A binder for this site has to cover greasy side chains on the target's helices, including tyrosine, tryptophan, isoleucine and methionine, while accommodating the charged residues beside them. Burying the greasy groups is generally favorable, but burying a charge without a partner is costly.

The target is a Nif11 domain-containing protein from Spirochaetota, possibly a single domain of it: MNNAKDFITKIQTDSSFRISLYEYDKKNDLFDFLKESGYSFTEIELENTLNQMLTRCQYQEIGEQLETIKIWWNMLLM

The starting binder, and first lead, is a nanobody: QVQLVESGGGLVQAGGSLRLSCAASGSDISKGITGWYRQAPGKQRELVAAIFPGGRTHYADSVKGRFTLSRDNAKNTVYLQMNSLKPEDTAVYYCNVNYEGFYWGQGTQVTVSS

Co-folded model of the target and the binder:
């Protein structure tokens, strides 16, 4: 089972996976896809993981990527 | 190869307006996240505005209501309309695209004098 950190890491390292996510408008549809893809985490776990990674981040470009992921997530509809 | 070319920067009086352009080649900006960052002297680079594939936009709190981001898909170009400019907006403005990769323009200087 892949957790929230595995999901964020996949977004950072796999451009095809990342691009496929941009087609989603709703969190519920995205969560259904993620469950089918072997991910198991809650929205709270994702938000906590993003915040923890941003707090620990020491590299400007990585922090900018994580902030973009966070903004993208928060723009999705329910 | 992806190239981003910013233009439209310059010197302007406080309260004035500027329109920045970012022309992209080698990538379809309508399919990725396109935005503007800025870096003022002595500060970390910060996100100013972003437009997402569905057309939704995000603005930093410091620019909401004054800046408007738009996209012209036919020209593969994004624009940042900056109104009611303040000295605090003085920075190098960078265009950024997140799609197949993470690409940056060269930057364009915006200087707002009091």
């Amino acid at each position: 089972m892949n957790n929230a950190k595995d999901f964020i890491t996949k977004i950072q390292t796999d451009s095809s996976f990342r691009i496929s996510l941009y087609e989603y408008d709703k969190k519920n549809d995205l969560f259904d896809f993620l469950k089918e893809s072997g991910y198991s985490f809650t929205e709270i776990e994702l938000e906590n993981t993003l915040n923890q990674m941003l707090t620990r981040c020491q590299y400007q470009e990585i922090g900018e990527q994580l902030e973009t992921i966070k903004i993208w997530w928060n723009m999705l509809l329910m | 190869q992806v190239q981003l070319v910013e233009s439209g920067g310059g010197l302007v009086q406080a309260g004035g307006s500027l329109r920045l352009s970012c022309a992209a080649s080698g990538s379809d900006i309508s399919k990725g996240i396109t935005g503007w960052y800025r870096q003022a002297p002595g500060k970390q680079r910060e996100l100013v505005a972003a437009i997402f594939p569905g057309g939704r936009t995000h603005y930093a709190d410091s620019v909401k209501g004054r800046f408007t981001l738009s996209r012209d898909n036919a020209k593969n170009t994004v624009y940042l309309q900056m109104n009611s400019l303040k000295p605090e907006d003085t920075a190098v403005y960078y265009c950024n695209v997140n799609y197949e990769g993470f690409y940056w323009g060269q930057g364009t200087q915006v200087t707002v004098s009091s």

Residues are numbered sequentially along each chain, not by an antibody scheme. All structures and outcomes here come from computation, not experiment.

Would G32Y with H58D be worth keeping? The binder's Gly32, in CDR1, grazes target Tyr22, while His58 in CDR2 rests on target Ile71.

Result: No, predicted binding declines sharply, and no reliable pose emerges. Crowding at position 32 or a charge beside the hydrophobic Ile71 could be responsible.

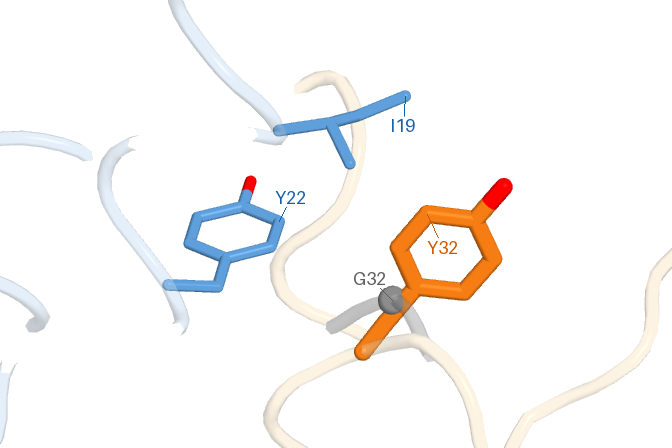
G32Y near target Ile19 and Tyr22, with the old residue in gray, the new in orange and the target's in blue. These views use one predicted model apiece and draw its polar contacts as dashes; a bond that most other predictions lack is treated as absent in the text.

What do P53F and F102S do to binding? Pro53 in CDR2 lies against target Tyr22, and Phe102 in CDR3 against target Gln65.

Result: They are predicted to impair it severely. Without a dependable pose, the loss of proline's rigidity or of the CDR3 ring is only a guess at the cause.

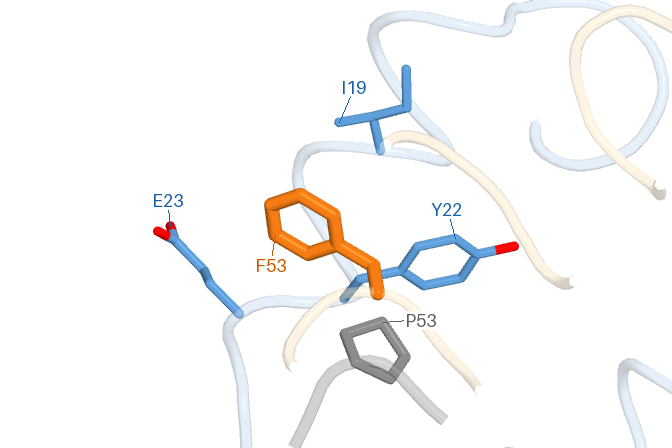
P53F beside target Ile19, Tyr22 and Glu23.

Does T57S with Y99F outperform the current lead? Thr57 in CDR2 brushes target Met75. Tyr99 in CDR3 contacts target Ile19, and its backbone hydrogen-bonds to target Arg18.

Result: No, predicted performance is on par, so the lead stays. Both positions keep their contacts, suggesting that the tyrosine hydroxyl contributes little.

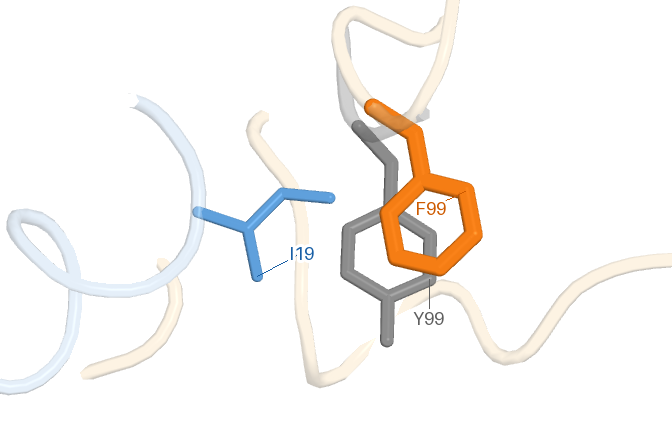
Y99F next to target Ile19.

If built, would a variant with G32I and I33W beat the current lead? In CDR1, Gly32 skims target Tyr22, and Ile33 sits against target Tyr22 and Thr68.

Result: Probably not; it is expected to fall short. The larger residues reach the same partners, but binder Glu100 loses its backbone hydrogen bond to target Arg18. The added bulk may nudge CDR3 aside.

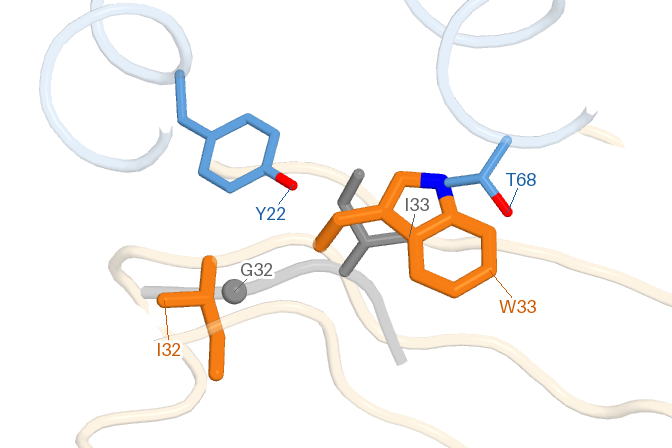
I33W and G32I with target Tyr22 and Thr68.

Briefly, how do T57N and Y99F affect binding? Binder Thr57 only just reaches target Met75, while Tyr99 meets target Arg18 and Ile19.

Result: Essentially no predicted effect, and neither is kept. Local contacts persist. Hydrogen bonds from binder Arg56 to target Met75 and binder Asn98 to target Tyr22 disappear, so these may be dispensable.

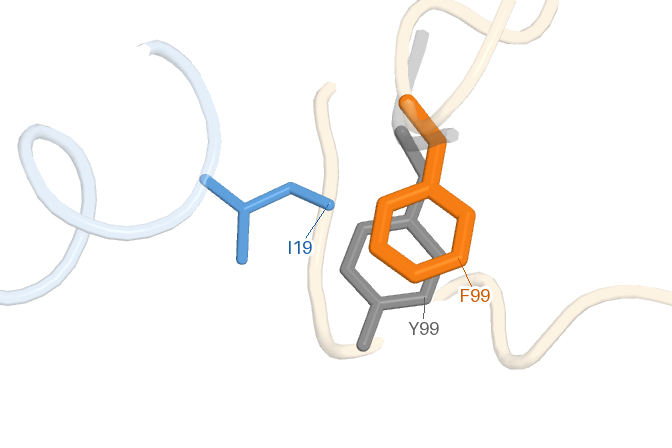
Y99F alongside target Ile19.

Would P53I and H58N be worth adopting? These CDR2 positions currently touch target Tyr22 and Ile71, respectively.

Result: No, computed binding declines. Ile53 keeps the Tyr22 contact, and Asn58 hydrogen-bonds to the backbone of target Met75. Despite some new packing, binder Ile33 and Tyr37 both lose contacts with target Thr68, which may outweigh the gains.

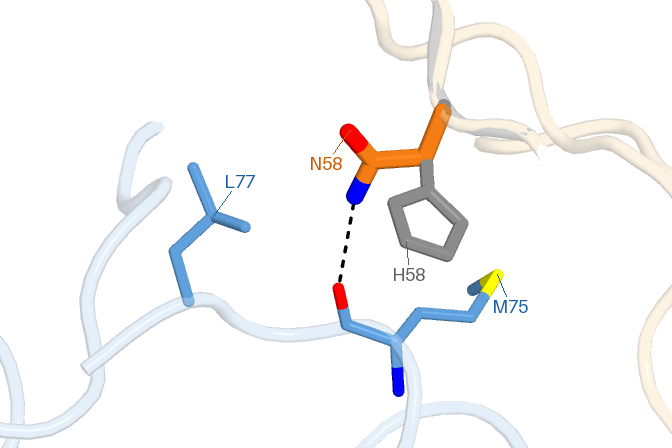
H58N near target Met75 and Leu77, with the old binder overlaid on the new pose.

What happens to binding with T57W and N98L? Binder Thr57 lightly touches target Met75, and Asn98 in CDR3 hydrogen-bonds to target Arg18 and Tyr22.

Result: Modelled binding weakens. Trp57 finds no lasting partner. Leu98 nestles against target Arg18, Tyr22 and Thr68 and bonds to Tyr22 through its backbone, but a side chain unable to hydrogen-bond may suit this polar spot less well.

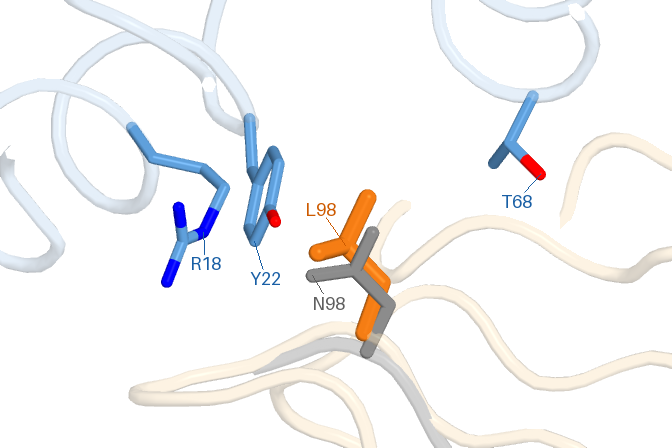
N98L among target Arg18, Tyr22 and Thr68.

Is it fair to say that R56H with G101D outperforms the current lead? Arg56 in CDR2 lies along target Met75 and hydrogen-bonds to its backbone. Gly101 in CDR3 grazes target Arg18.

Result: No, it is predicted to underperform. His56 hardly reaches Met75, and Asp101 forms no salt bridge with Arg18. The variant seems to give up arginine's reach for little in return.

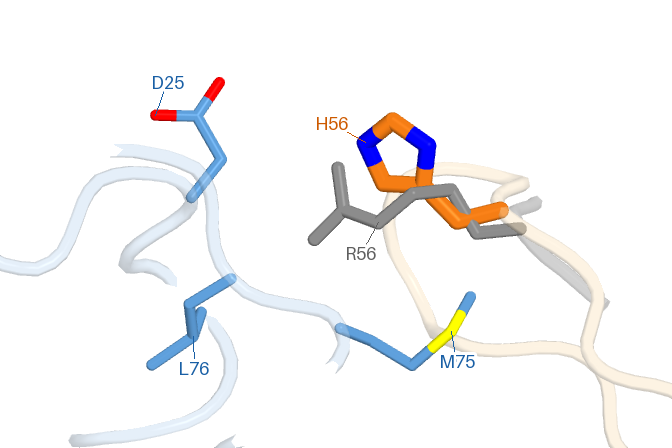
R56H with target Asp25, Met75 and Leu76.

Would a variant carrying P53R and R56H beat the current lead? Binder Pro53 leans on target Tyr22, and Arg56 holds target Met75.

Result: Probably not; its predicted binding is weaker. Arg53 gains a salt bridge to target Glu23, but His56 merely brushes target Asp25, and binder Phe52 leaves target Ile71. The new charge pair apparently cannot offset the disruption to CDR2.

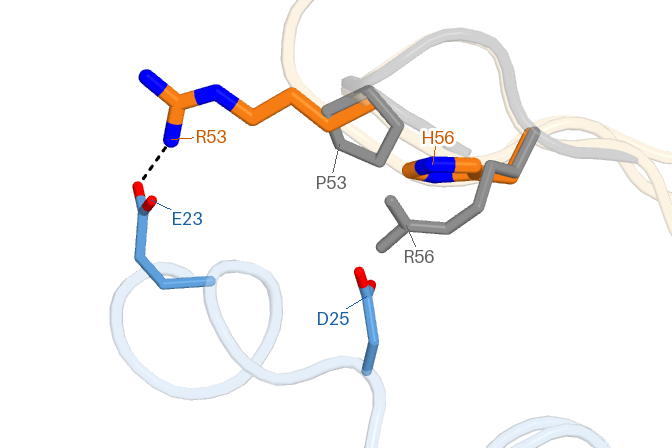
R56H and P53R near target Glu23 and Asp25, with the old binder overlaid on the new pose.

In short, what do I33F and H58F mean for binding? Binder Ile33 contacts target Tyr22 and Thr68, and His58 contacts target Ile71.

Result: They improve predicted binding, and this variant becomes the current lead. Phe33 rests on Thr68 and Phe58 on Ile71, while binder Phe52 now reaches Tyr22. Some hydrogen bonds vanish elsewhere, so better hydrophobic packing plausibly explains the gain, though neither mutation can be credited alone.

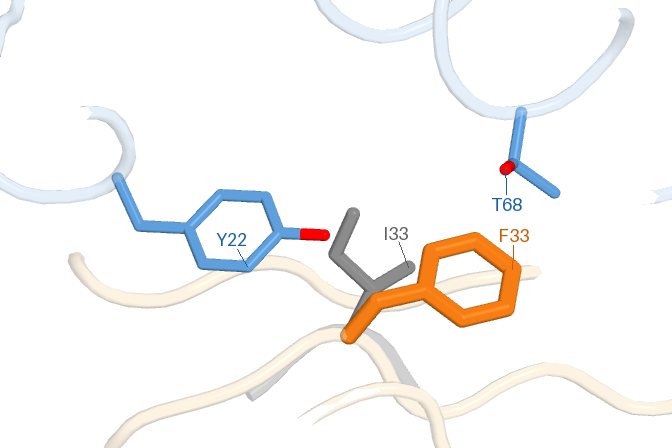
I33F beside target Tyr22 and Thr68.

Would N98E with Y99G be worth keeping? Binder Asn98 now touches and hydrogen-bonds to target Arg18. Tyr99 bonds to that arginine through its backbone and covers target Ile19.

Result: Yes, computed binding improves, and both join the lead. Glu98 forms a salt bridge with Arg18 and a hydrogen bond with target Tyr22, while Gly99 only skims the surface. Charge pairing may help, as may extra freedom in the loop.

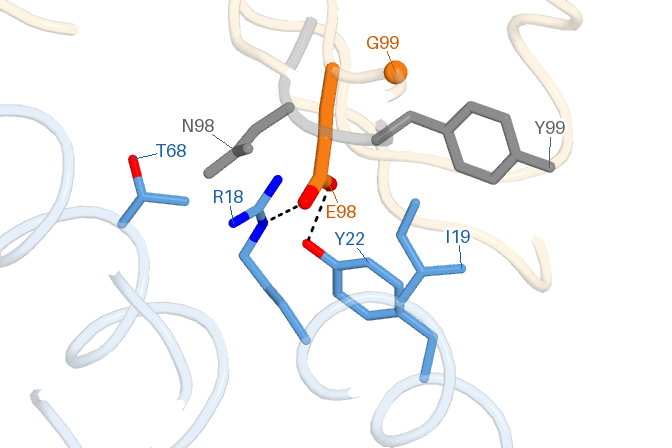
N98E and Y99G with target Arg18, Ile19, Tyr22 and Thr68.

What do P53V and F102L do to binding? Binder Pro53 meets target Tyr22, and Phe102 now spans target Arg18 and Gln65.

Result: They greatly impair predicted binding, leaving no trustworthy pose. Both replacements are hydrophobic, which hints that shape or rigidity matters at one or both positions.

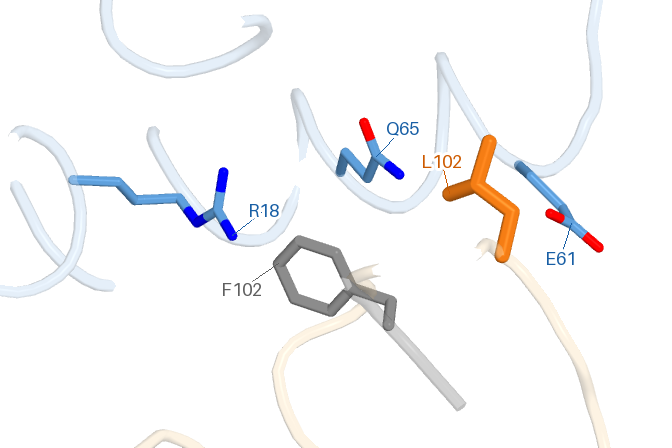
F102L near target Arg18, Glu61 and Gln65, with the variant overlaid on the earlier design's pose.

Does G32R with R56K outperform the current lead? Binder Gly32 grazes target Tyr22. Arg56 now forms a salt bridge with target Asp25 and lies against target Met75.

Result: No, it is predicted to underperform by a wide margin. Lys56 keeps both interactions, Arg32 brushes target Ile19, and binder Phe102 loses target Arg18. These modest changes do not readily explain so large a drop.

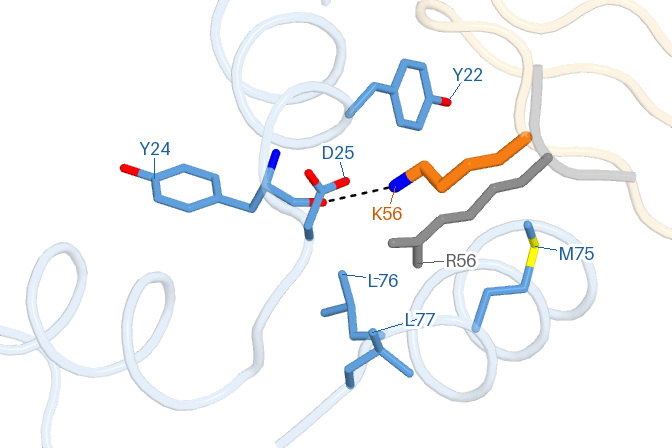
R56K with target Tyr24, Asp25, Met75 and their neighbors.

If built, would F33N with F52S beat the current lead? Binder Phe33 touches target Thr68, while Phe52 in CDR2 reaches across target Tyr22, Thr68, Ile71, Trp72 and Met75.

Result: Probably not; it is expected to fall far short. Asn33 contacts Tyr22, Ser52 has no stable partner, and the pose shifts, with binder Glu98 losing its salt bridge. Small polar residues likely leave the hydrophobic patch poorly covered.

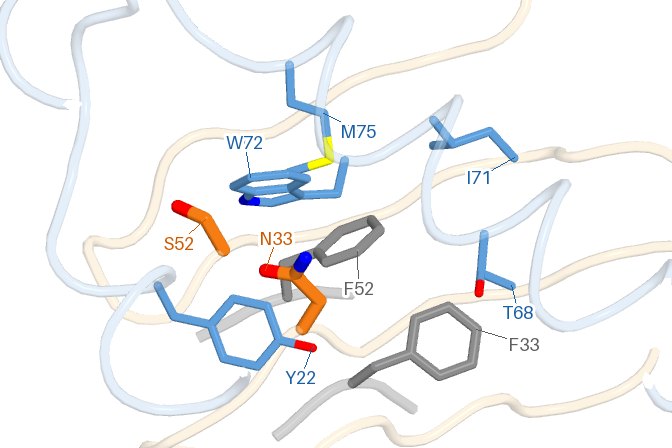
F52S and F33N facing target Tyr22, Thr68, Ile71, Trp72 and Met75.

Briefly, how do F33I and P53R affect binding? Binder Phe33 sits on target Thr68, and Pro53 on target Tyr22.

Result: Modelled binding falls steeply. Ile33 touches target Tyr22, Thr68 and Trp72, and Arg53 keeps Tyr22 while pairing with target Glu23. However, binder Phe52 loses Tyr22 and Thr68, and binder Phe58 loses target Met75, so the cost may lie in neighboring packing.

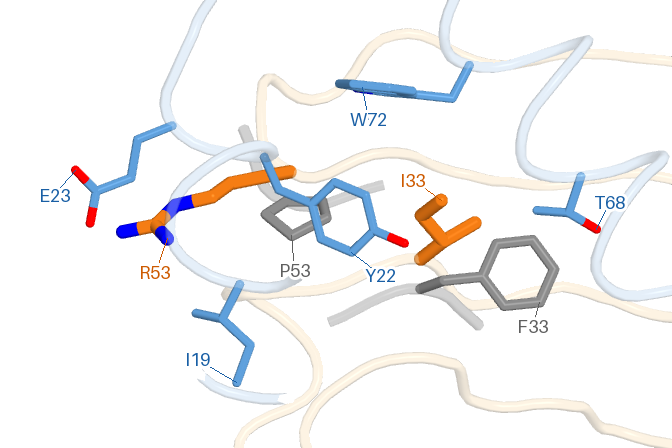
F33I and P53R among target Ile19, Tyr22, Glu23, Thr68 and Trp72.

Would F52M and E98N be worth adopting? Binder Phe52 covers target Tyr22, Thr68, Ile71, Trp72 and Met75. Glu98 pairs with target Arg18 and hydrogen-bonds to Tyr22.

Result: Yes, predicted binding improves, and both are kept. Met52 holds Tyr22, Trp72 and Met75, while binder Phe33 trades Thr68 for Tyr22, Ile71 and Trp72. Asn98 gives up the salt bridge but hydrogen-bonds to Thr68 and, through its backbone, to Tyr22. Flexible methionine may let Phe33 settle into the patch, although the mutations' effects cannot be separated.

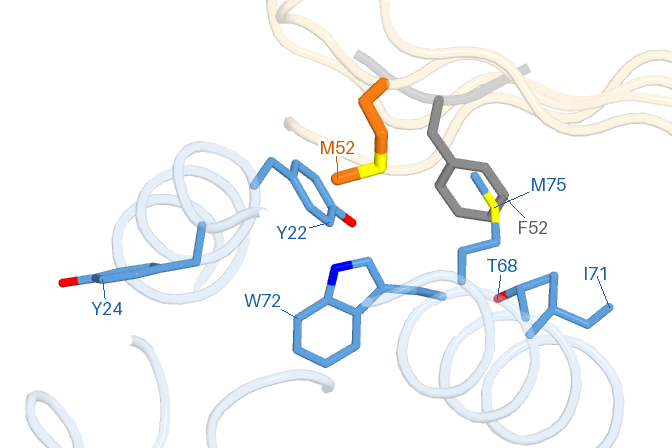
F52M with target Tyr22, Tyr24, Thr68, Ile71, Trp72 and Met75.

This variant is the best overall, with a confidently modelled interface and far better predicted binding than the start. It carries I33F, F52M, H58F and Y99G, with position 98 back to asparagine: QVQLVESGGGLVQAGGSLRLSCAASGSDISKGFTGWYRQAPGKQRELVAAIMPGGRTFYADSVKGRFTLSRDNAKNTVYLQMNSLKPEDTAVYYCNVNGEGFYWGQGTQVTVSS

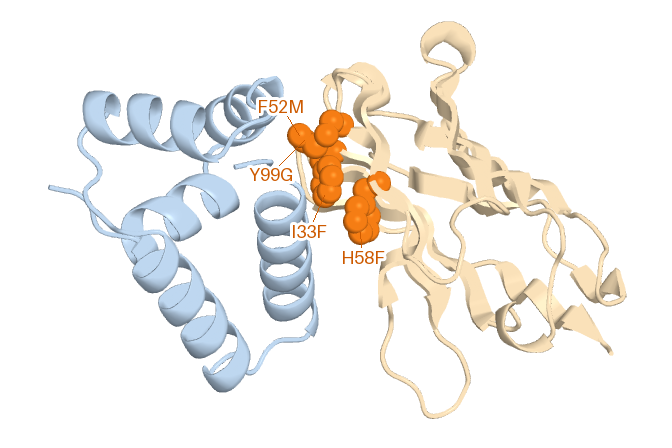
The final complex, with the target in pale blue, the binder in pale orange and side chains that differ from the start as orange spheres.

For this target, the predictions favor hydrophobic cover over its Tyr22, Ile71, Trp72 and Met75, supplied by phenylalanines at binder positions 33 and 58 and methionine at 52. Around that core they favor polar partners: binder Arg56 for target Asp25, framework Arg45 for target Glu64, a hydrogen-bonding side chain at 98, and the backbone of 99 and 100 for target Arg18. Glycine suffices at 99.

They also favor keeping the binder's small Gly32, rigid Pro53 and aromatic Phe102. Every variant that replaces one of these, or Arg56, fares worse, though always with a second mutation present. The changes to avoid appear to be small polar residues in the hydrophobic core and peripheral salt bridges gained at the expense of central packing.